The target was the N-terminal domain of a Streptomyces resolvase: MWGAAVEGRHEKGASAEPGASVHRLDGRADGAETRRAVLYLALRAVRDAPARQAADRDAALLWCSREHVALHADDVCEDDAPEVRLHRRAGWRRVRALVREGAVAVVLVPDPLYLSIDGRARRDAEDDVRSDGGELVYLRTL

The starting binder was this nanobody, numbered sequentially rather than by an antibody scheme: QVQLQESGGGLVQAGGSLRLSCAASGNTSSINVMGWYRQAPGKEREFVAAITLGGRTNYADSVKGRFTISRDNAKNTVYLQMNSLKPEDTAVYYCASGGFRYWGQGTQVTVSS

In silico complex, binder last:
């Protein structure tokens, strides 16, 4: 049975060899590095947290598989019972740090309400991630 | 240290079926999602289907309803059942683990009209 593992940096595959049935063994067409994502989870209710977290993790894995984006086991940031103001959340600060340092390019947020019920606050968060050099993607819509 | 080995490719007439297999060996505890990708000559590699440990799946629109991804936990193997095959399904099919750290060598599928 497969499980999650810690993985640091995606390494490039070897050059194609004569007689190989594929153009590139690592699956990249032009040598560009695969973008990496971080998954942000903000848990509010204890009773439904495990089922919601499992669904959120699966949604992120499937989105990344479809979009050819790498999501590693260590690239999950969580806030349990999160503070209303995003800048005070430890998990959210870690997300932004990962984007600023270039470790990830995509921020996955399963539910816009994980950030805020306030639409302006959500747009500010999107702008902040963009200003940090990343892209914020919601897996579900309101 | 994971090795992925595809099998089951071949030549088939349009409308036919094939079943691809991807056997994973080595330290497979690092694998939480497996996907199938394909590359036709002169085209970029494209997503076909993926399955998580929880059994949730996703498919490319072009194969939805015709292809089914499944897994056998006991064998550490993922399958792609391909039905109602069309000439445009002709490609080298690859399996890959999540994170794209591990890829198979690919198996050729050729669908003749």
């Amino acid at each position: 049975m497969w499980g999650a593992a810690v993985e640091g940096r995606h390494e490039k595959g070897a050059s194609a060899e004569p007689g190989a049935s594929v153009h590139r063994l690592d699956g990249r067409a032009d040598g560009a590095e695969t973008r990496r994502a971080v998954l942000y989870l903000a848990l509010r209710a204890v009773r439904d947290a495990p089922a919601r977290q499992a669904a959120d993790r699966d949604a992120a894995l499937l989105w990344c598989s479809r979009e050819h984006v790498a999501l590693h086991a260590d690239d999950v940031c969580e806030d349990d019972a999160p503070e209303v103001r995003l800048h005070r959340r430890a998990g959210w600060r870690r997300v932004r740090a990962l984007v600023r340092e270039g470790a990830v390019a995509v921020v996955l947020v399963p539910d816009p309400l994980y950030l805020s019920i306030d639409g302006r606050a959500r747009r500010d968060a999107e702008d902040d991630v963009r200003s940090d050099g990343g892209e914020l993607v919601y897996l579900r819509t309101l | 240290q994971v090795q992925l080995q595809e099998s089951g490719g071949g030549l088939v007439q349009a409308g036919g079926s094939l079943r691809l297999s991807c056997a994973a060996s080595g330290n497979t505890s690092s694998i939480n999602v497996m996907g199938w990708y394909r590359q036709a000559p002169g085209k970029e590699r494209e997503f076909v289907a993926a399955i998580t440990l929880g059994g949730r799946t996703n498919y490319a629109d072009s194969v939805k309803g015709r292809f089914t991804i499944s897994r056998d936990n006991a064998k550490n193997t993922v399958y792609l059942q391909m039905n109602s095959l069309k000439p445009e399904d002709t490609a080298v099919y690859y399996c890959a683990s999540g994170g794209f750290r591990y890829w198979g060598q690919g198996t050729q599928v050729t669908v003749s009209s």

Every structure and effect described here was predicted, and none was measured.

The first trial, Phe100Lys, made predicted binding far weaker than that of the starting design, which served as the baseline. In the binder's CDR3 loop, Phe100 had rested against the target's Ser65, His68 and Val69, where a helix gives way to a loop. With lysine there, the binder could not be placed reliably on the target. A flexible, charged chain was probably a poor substitute for a flat, nonpolar ring.

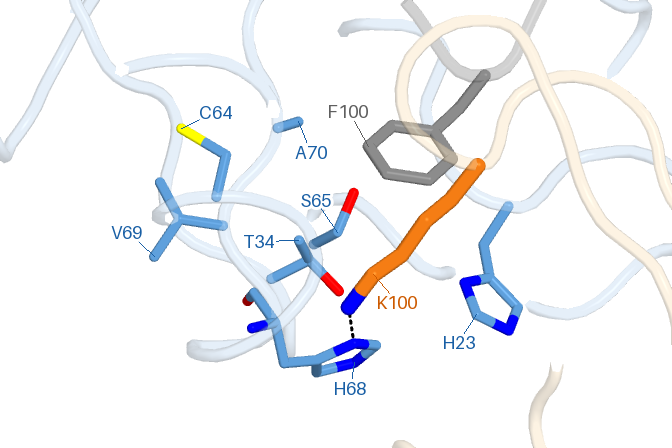
Phe100Lys is shown with the old side chain in gray, the new one in orange and target residues, including Ser65, His68 and Val69, in blue. These views use one predicted model apiece and draw its polar contacts as dashes; only those that persist from model to model count as bonds in the text.

Arg101Ser, at the neighboring CDR3 position, scored above the baseline. Arginine had only grazed the target's Glu7 and His10, and serine made no lasting contact. The binder shifted, and its Leu53 lost contact with the target's Met1. These contacts did not explain the gain, though shedding a long, little-used side chain may have let the loop settle differently. The edit was carried forward into a new baseline.

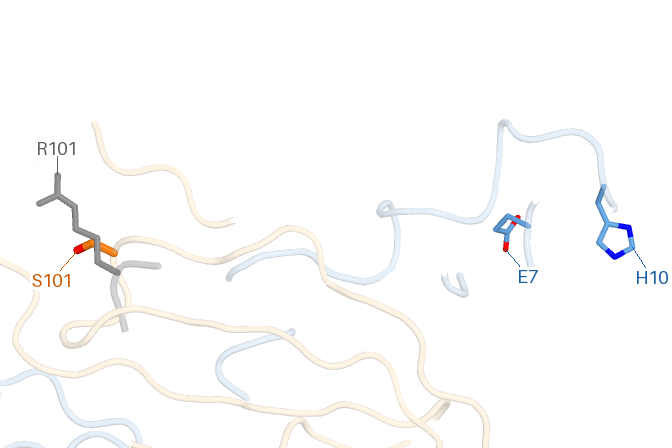
Arg101Ser is shown beside the target's Glu7 and His10.

With Phe100Arg, computed binding went down sharply. The binder moved, and arginine found no stable contact to replace the ring's packing against the target's Ser65, His68 and Val69. Together with the lysine result, this suggested that a large side chain alone could not satisfy the patch.

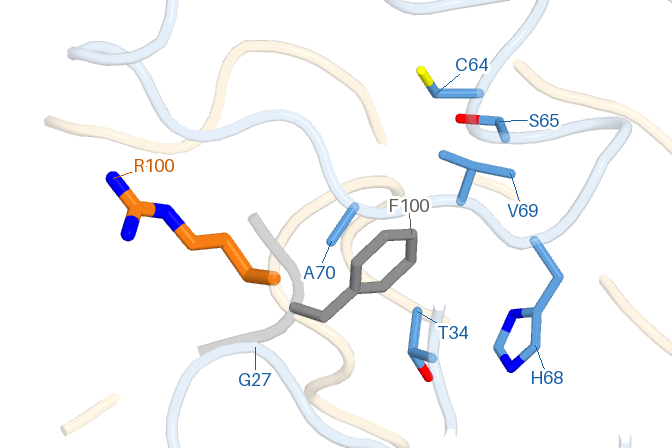
Phe100Arg is shown with target residues including Ser65, His68 and Val69.

Ile51His, in CDR2, was predicted to be very harmful. Isoleucine had made only glancing contact with the target's Leu62, yet the variant had no dependable binding position. This residue usually points into a nanobody's own core, so a polar ring may have disturbed the support beneath CDR2.

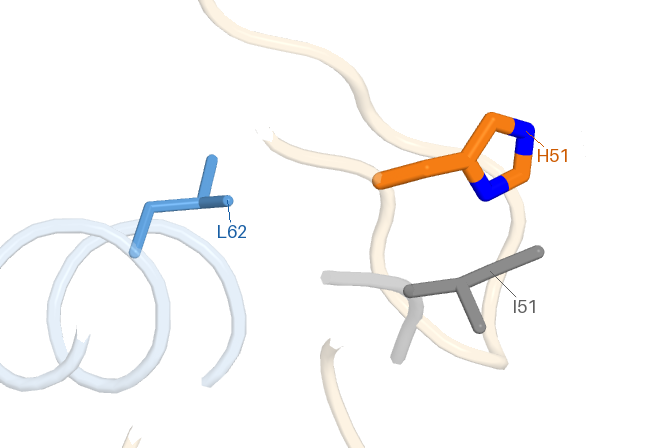
Ile51His is shown near the target's Leu62.

Gly99Thr, in CDR3, made predicted binding stronger. Glycine had just brushed the target's Ala70, whereas threonine, with a shift of the binder, packed against the target's His72. A small side chain plausibly supplied surface that glycine lacked, and may also have steadied the loop. Thr99 joined Ser101 in the baseline.

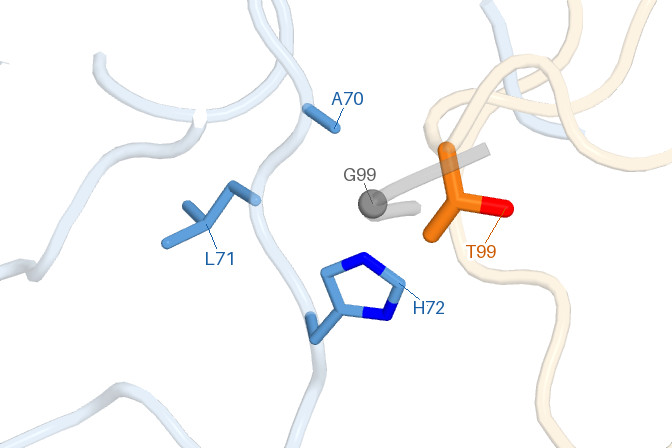
Gly99Thr is shown with the target's Ala70, Leu71 and His72.

Gly35Lys, at the end of CDR1, scored far below that baseline. Glycine had no persistent contact with the target, and with lysine no convincing complex emerged. A long, charged side chain probably did not fit where there had been only a hydrogen. A residue can matter simply by leaving room.

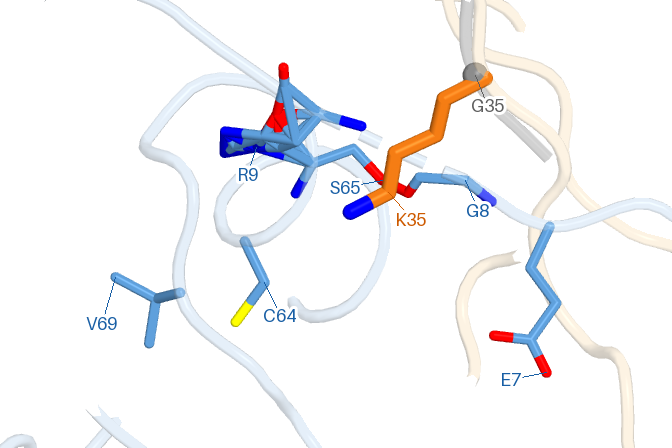
Gly35Lys is laid onto the baseline's pose, with target residues including Glu7, Cys64 and Ser65.

Met34Tyr, also in CDR1, left computed binding about the same. Met34 had lain against the target's Trp2 in the starting design, but it no longer held a steady contact in the baseline, and neither did tyrosine. As the binder shifted, its Asn32 packed against the target's Leu61 and its Arg45 formed a hydrogen bond with the target's His68. These additions brought no net benefit, and the edit was not kept.

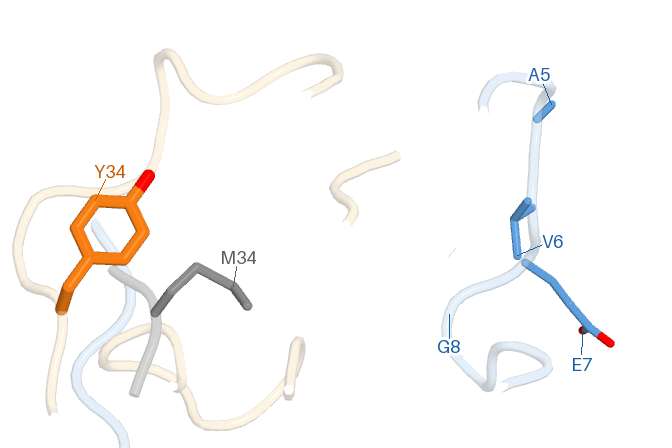
Met34Tyr is shown alongside the target's Ala5, Val6, Glu7 and Gly8.

Ile51Phe was expected to hurt binding. The light touch on the target's Leu62 disappeared, the binder moved, and its Arg56 lost a salt bridge to the target's Asp58. Phenylalanine cost less than histidine had, but being nonpolar was apparently not enough. Isoleucine's shape may have helped position the rest of CDR2.

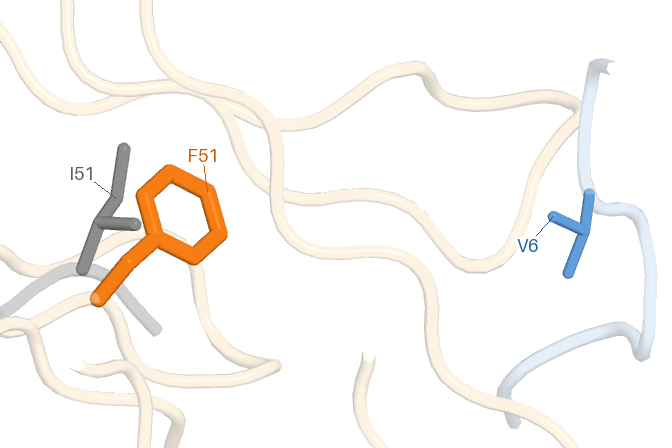
Ile51Phe is shown near the target's Val6.

After Thr99Ile, predicted binding was much weaker. In place of threonine's contact with the target's His72, isoleucine nestled among the target's Leu61, Cys64, Ala70 and Leu71. In the shifted complex, the binder's Trp103 gained packing on the target's Leu25, while its Phe100 lost the target's Val69. The larger, greasier side chain may have drawn CDR3 into an arrangement that suited Phe100 less well. Touching more of the target did not mean fitting it better.

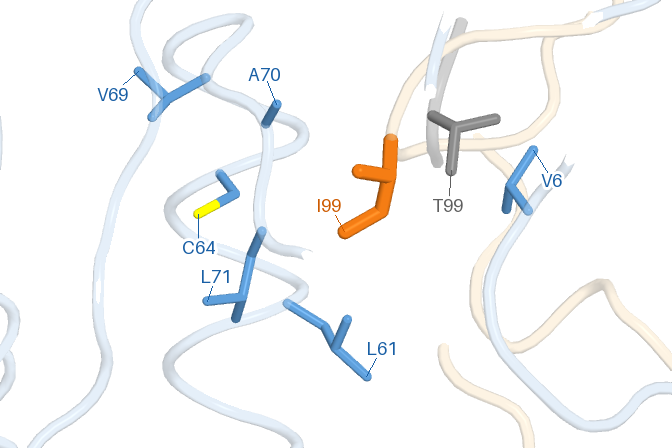
Thr99Ile is shown with the old binder laid onto the new pose, among target residues including Leu61, Cys64, Ala70 and Leu71.

Thr52His sent computed binding steeply down. This CDR2 threonine had hydrogen-bonded to the target's Asp58 and packed against both Asp58 and Leu62, while the histidine variant had no reliable pose. Threonine offers a hydroxyl and a methyl group in a small space, a good match for an acid beside a leucine. A bulkier ring probably could not reproduce that geometry.

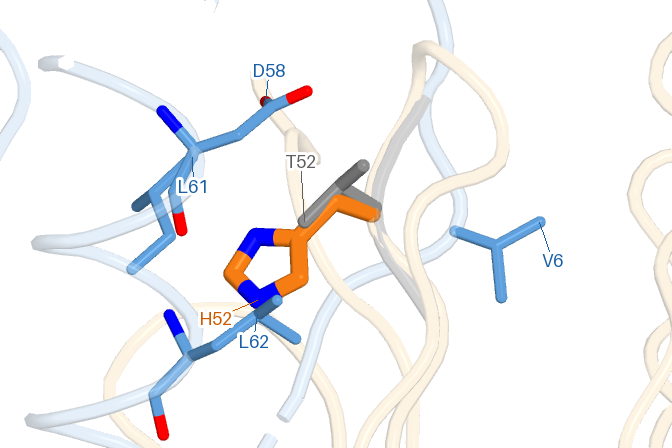
Thr52His is laid onto the baseline's pose, with target residues including Asp58 and Leu62.

Met34Leu was predicted to be harmless, though no help. The binder shifted, but neither side chain engaged the target consistently. As with tyrosine, the position seemed tolerant of another sizable, largely nonpolar residue. The baseline kept methionine.

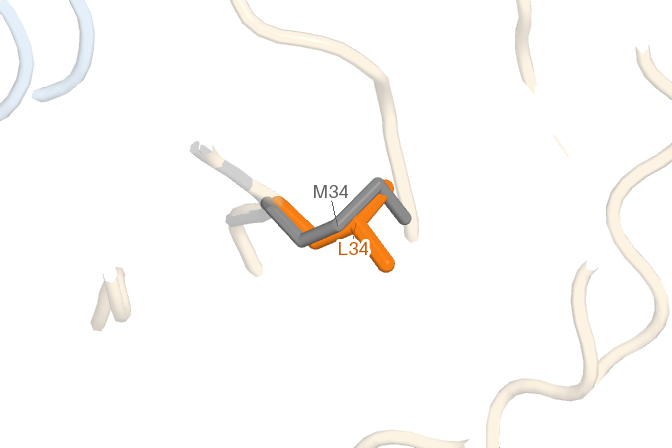
Met34Leu is shown with the old binder laid onto the new pose and no target residue near enough to draw.

Phe100Tyr scored far below the baseline. The edit added only a hydroxyl, yet the binder adopted a different pose, in which tyrosine kept none of the packing against the target's Ser65, His68 and Val69. The site may have lacked either room for that hydroxyl or a partner to repay the cost of stripping away its water.

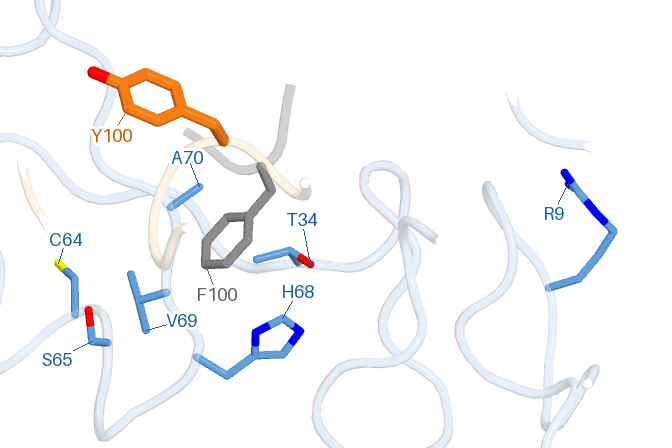
Phe100Tyr is shown with target residues including Thr34, Ser65, His68 and Val69.

Asn32Ser, in CDR1, made little difference to predicted binding. Asparagine had skimmed the target's Gly3, Glu7 and Leu61, and serine settled against Leu61 as the binder moved. So small a side chain presumably added little by that contact, and the edit was not carried forward.

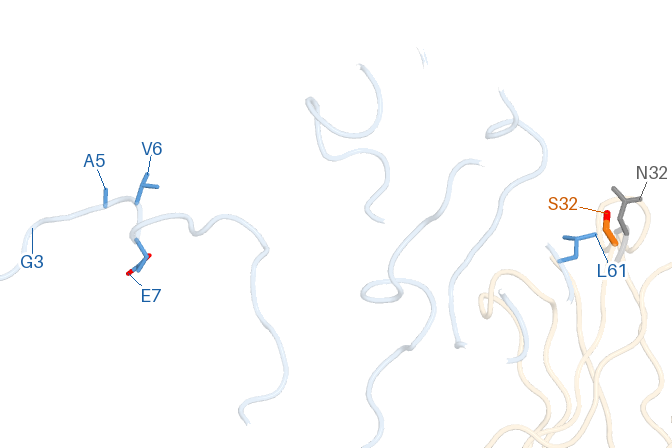
Asn32Ser is shown with target residues including Gly3, Glu7 and Leu61.

Val33Thr was expected to hurt badly. This CDR1 valine had leaned on Leu61 in the target's helix, and with threonine the binder's placement became uncertain. Because the two side chains are nearly the same shape, the likely cause was polarity: a hydroxyl had replaced a methyl group next to a leucine.

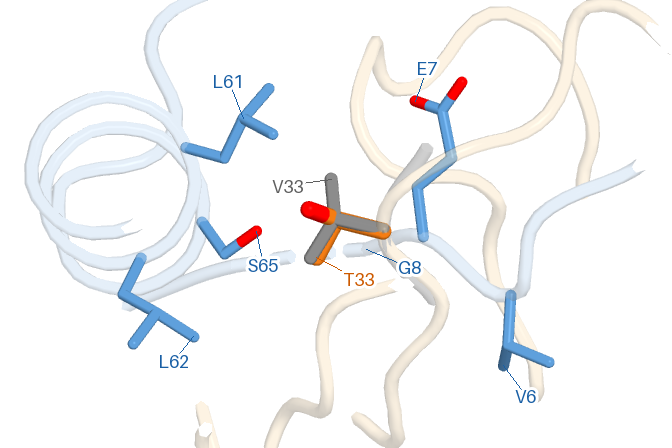
Val33Thr is laid onto the baseline's pose, with target residues including Leu61, Leu62 and Ser65.

With Ile51Tyr, computed binding fell a long way. Tyrosine packed against the target's Trp2 instead of brushing its Leu62. The shifted binder also gained contacts along the target's N-terminal stretch: its Thr28 and Asn76 hydrogen-bonded to the backbones of Gly3 and Met1, respectively, and its Ser29 lay against Ala5. Those gains did not explain the drop. Histidine, phenylalanine and tyrosine had all fared worse than isoleucine, suggesting that rings fitted poorly at the base of CDR2.

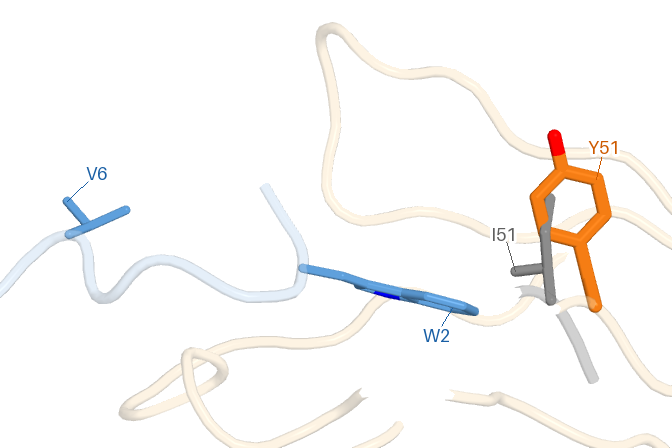
Ile51Tyr is shown with the target's Trp2 and Val6.

Ser30Lys scored about level with the baseline and was not adopted. Neither residue held on to the target, although a shift brought the binder's Asn32 against the target's Leu61. This CDR1 position probably faced solvent, where a charge is easily accommodated.

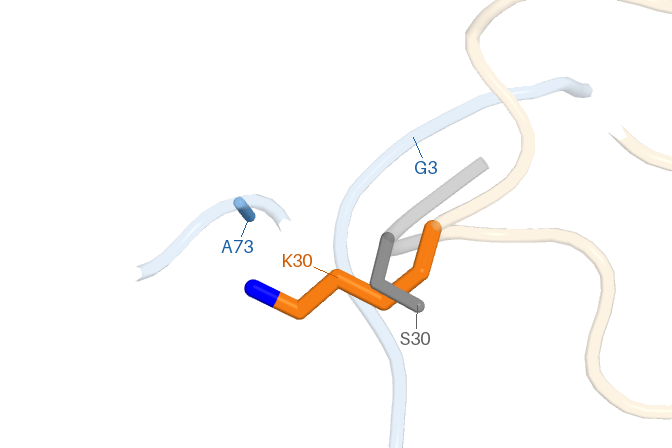
Ser30Lys is shown with the target's Gly3 and Ala73.

Phe100Arg, now tried with Thr99 present, weakened predicted binding. Arginine again failed to replace the packing against the target's Ser65, His68 and Val69. The binder shifted so that its Asn32 met the target's Leu61, but its Thr99 came away from the target's His72. That loss suggested that Phe100 also helped hold its neighbor in place.

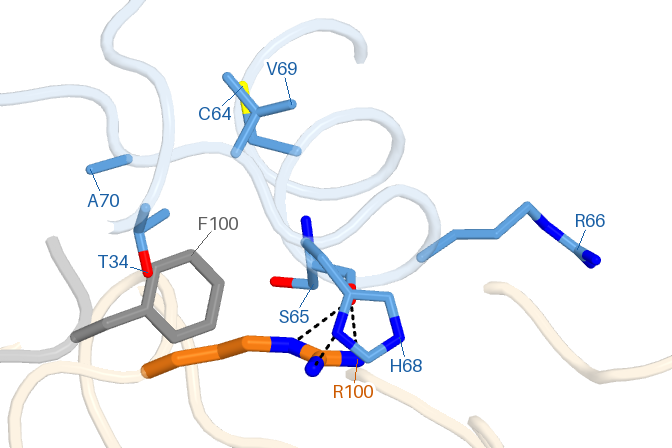
Phe100Arg is shown with target residues including Ser65, Arg66, His68 and Val69.

The best design overall carried Gly99Thr/Arg101Ser, and it scored far above the starting nanobody, with a confidently predicted interface. Its sequence was: QVQLQESGGGLVQAGGSLRLSCAASGNTSSINVMGWYRQAPGKEREFVAAITLGGRTNYADSVKGRFTISRDNAKNTVYLQMNSLKPEDTAVYYCASGTFSYWGQGTQVTVSS

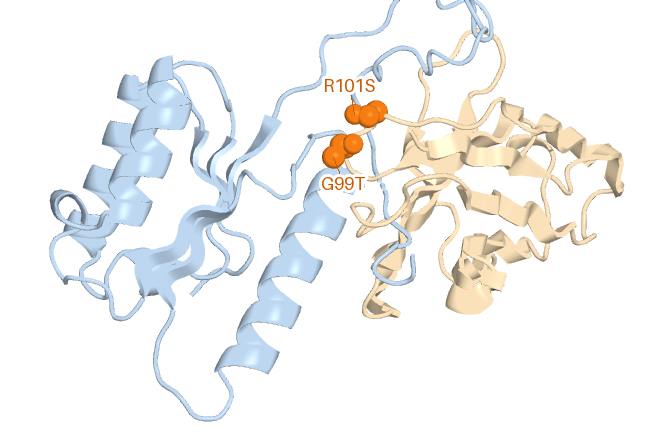
The whole final complex is shown with the target in pale blue, the binder in pale orange and the side chains of Thr99 and Ser101 as orange spheres.

The predictions favored a binder that gripped the target's helix from Ala55 to Ser65 and the loop that follows. On the helix, they favored nonpolar Val33 against the target's Leu61, compact, hydrogen-bonding Thr52 against its Asp58 and Leu62, and positively charged Arg56 paired with its Asp58. In CDR3, they favored the plain ring of Phe100 on the target's Ser65, His68 and Val69, a small threonine at 99 beside its His72, and serine over arginine at 101.

Other contacts were part of the modelled interface but went untested by edits. The binder's Phe47, Asn58, Tyr59 backbone and acidic Asp61 gathered around the target's Arg66, and its Tyr37 hydrogen-bonded to the backbone of the target's Ser65. Its Glu44 formed a salt bridge with the target's Arg28, and its Tyr94 packed against the target's Leu25. The starting contacts with the target's N-terminus, around Trp2, had dropped out of the main interface and appeared dispensable.

Binder positions 30, 32 and 34 accepted the edits tried without benefit. The predictions favored avoiding positive charge or an added hydroxyl at 100, polarity at 33, rings at 51 and 52, a long side chain at 35, and the larger, nonpolar isoleucine at 99.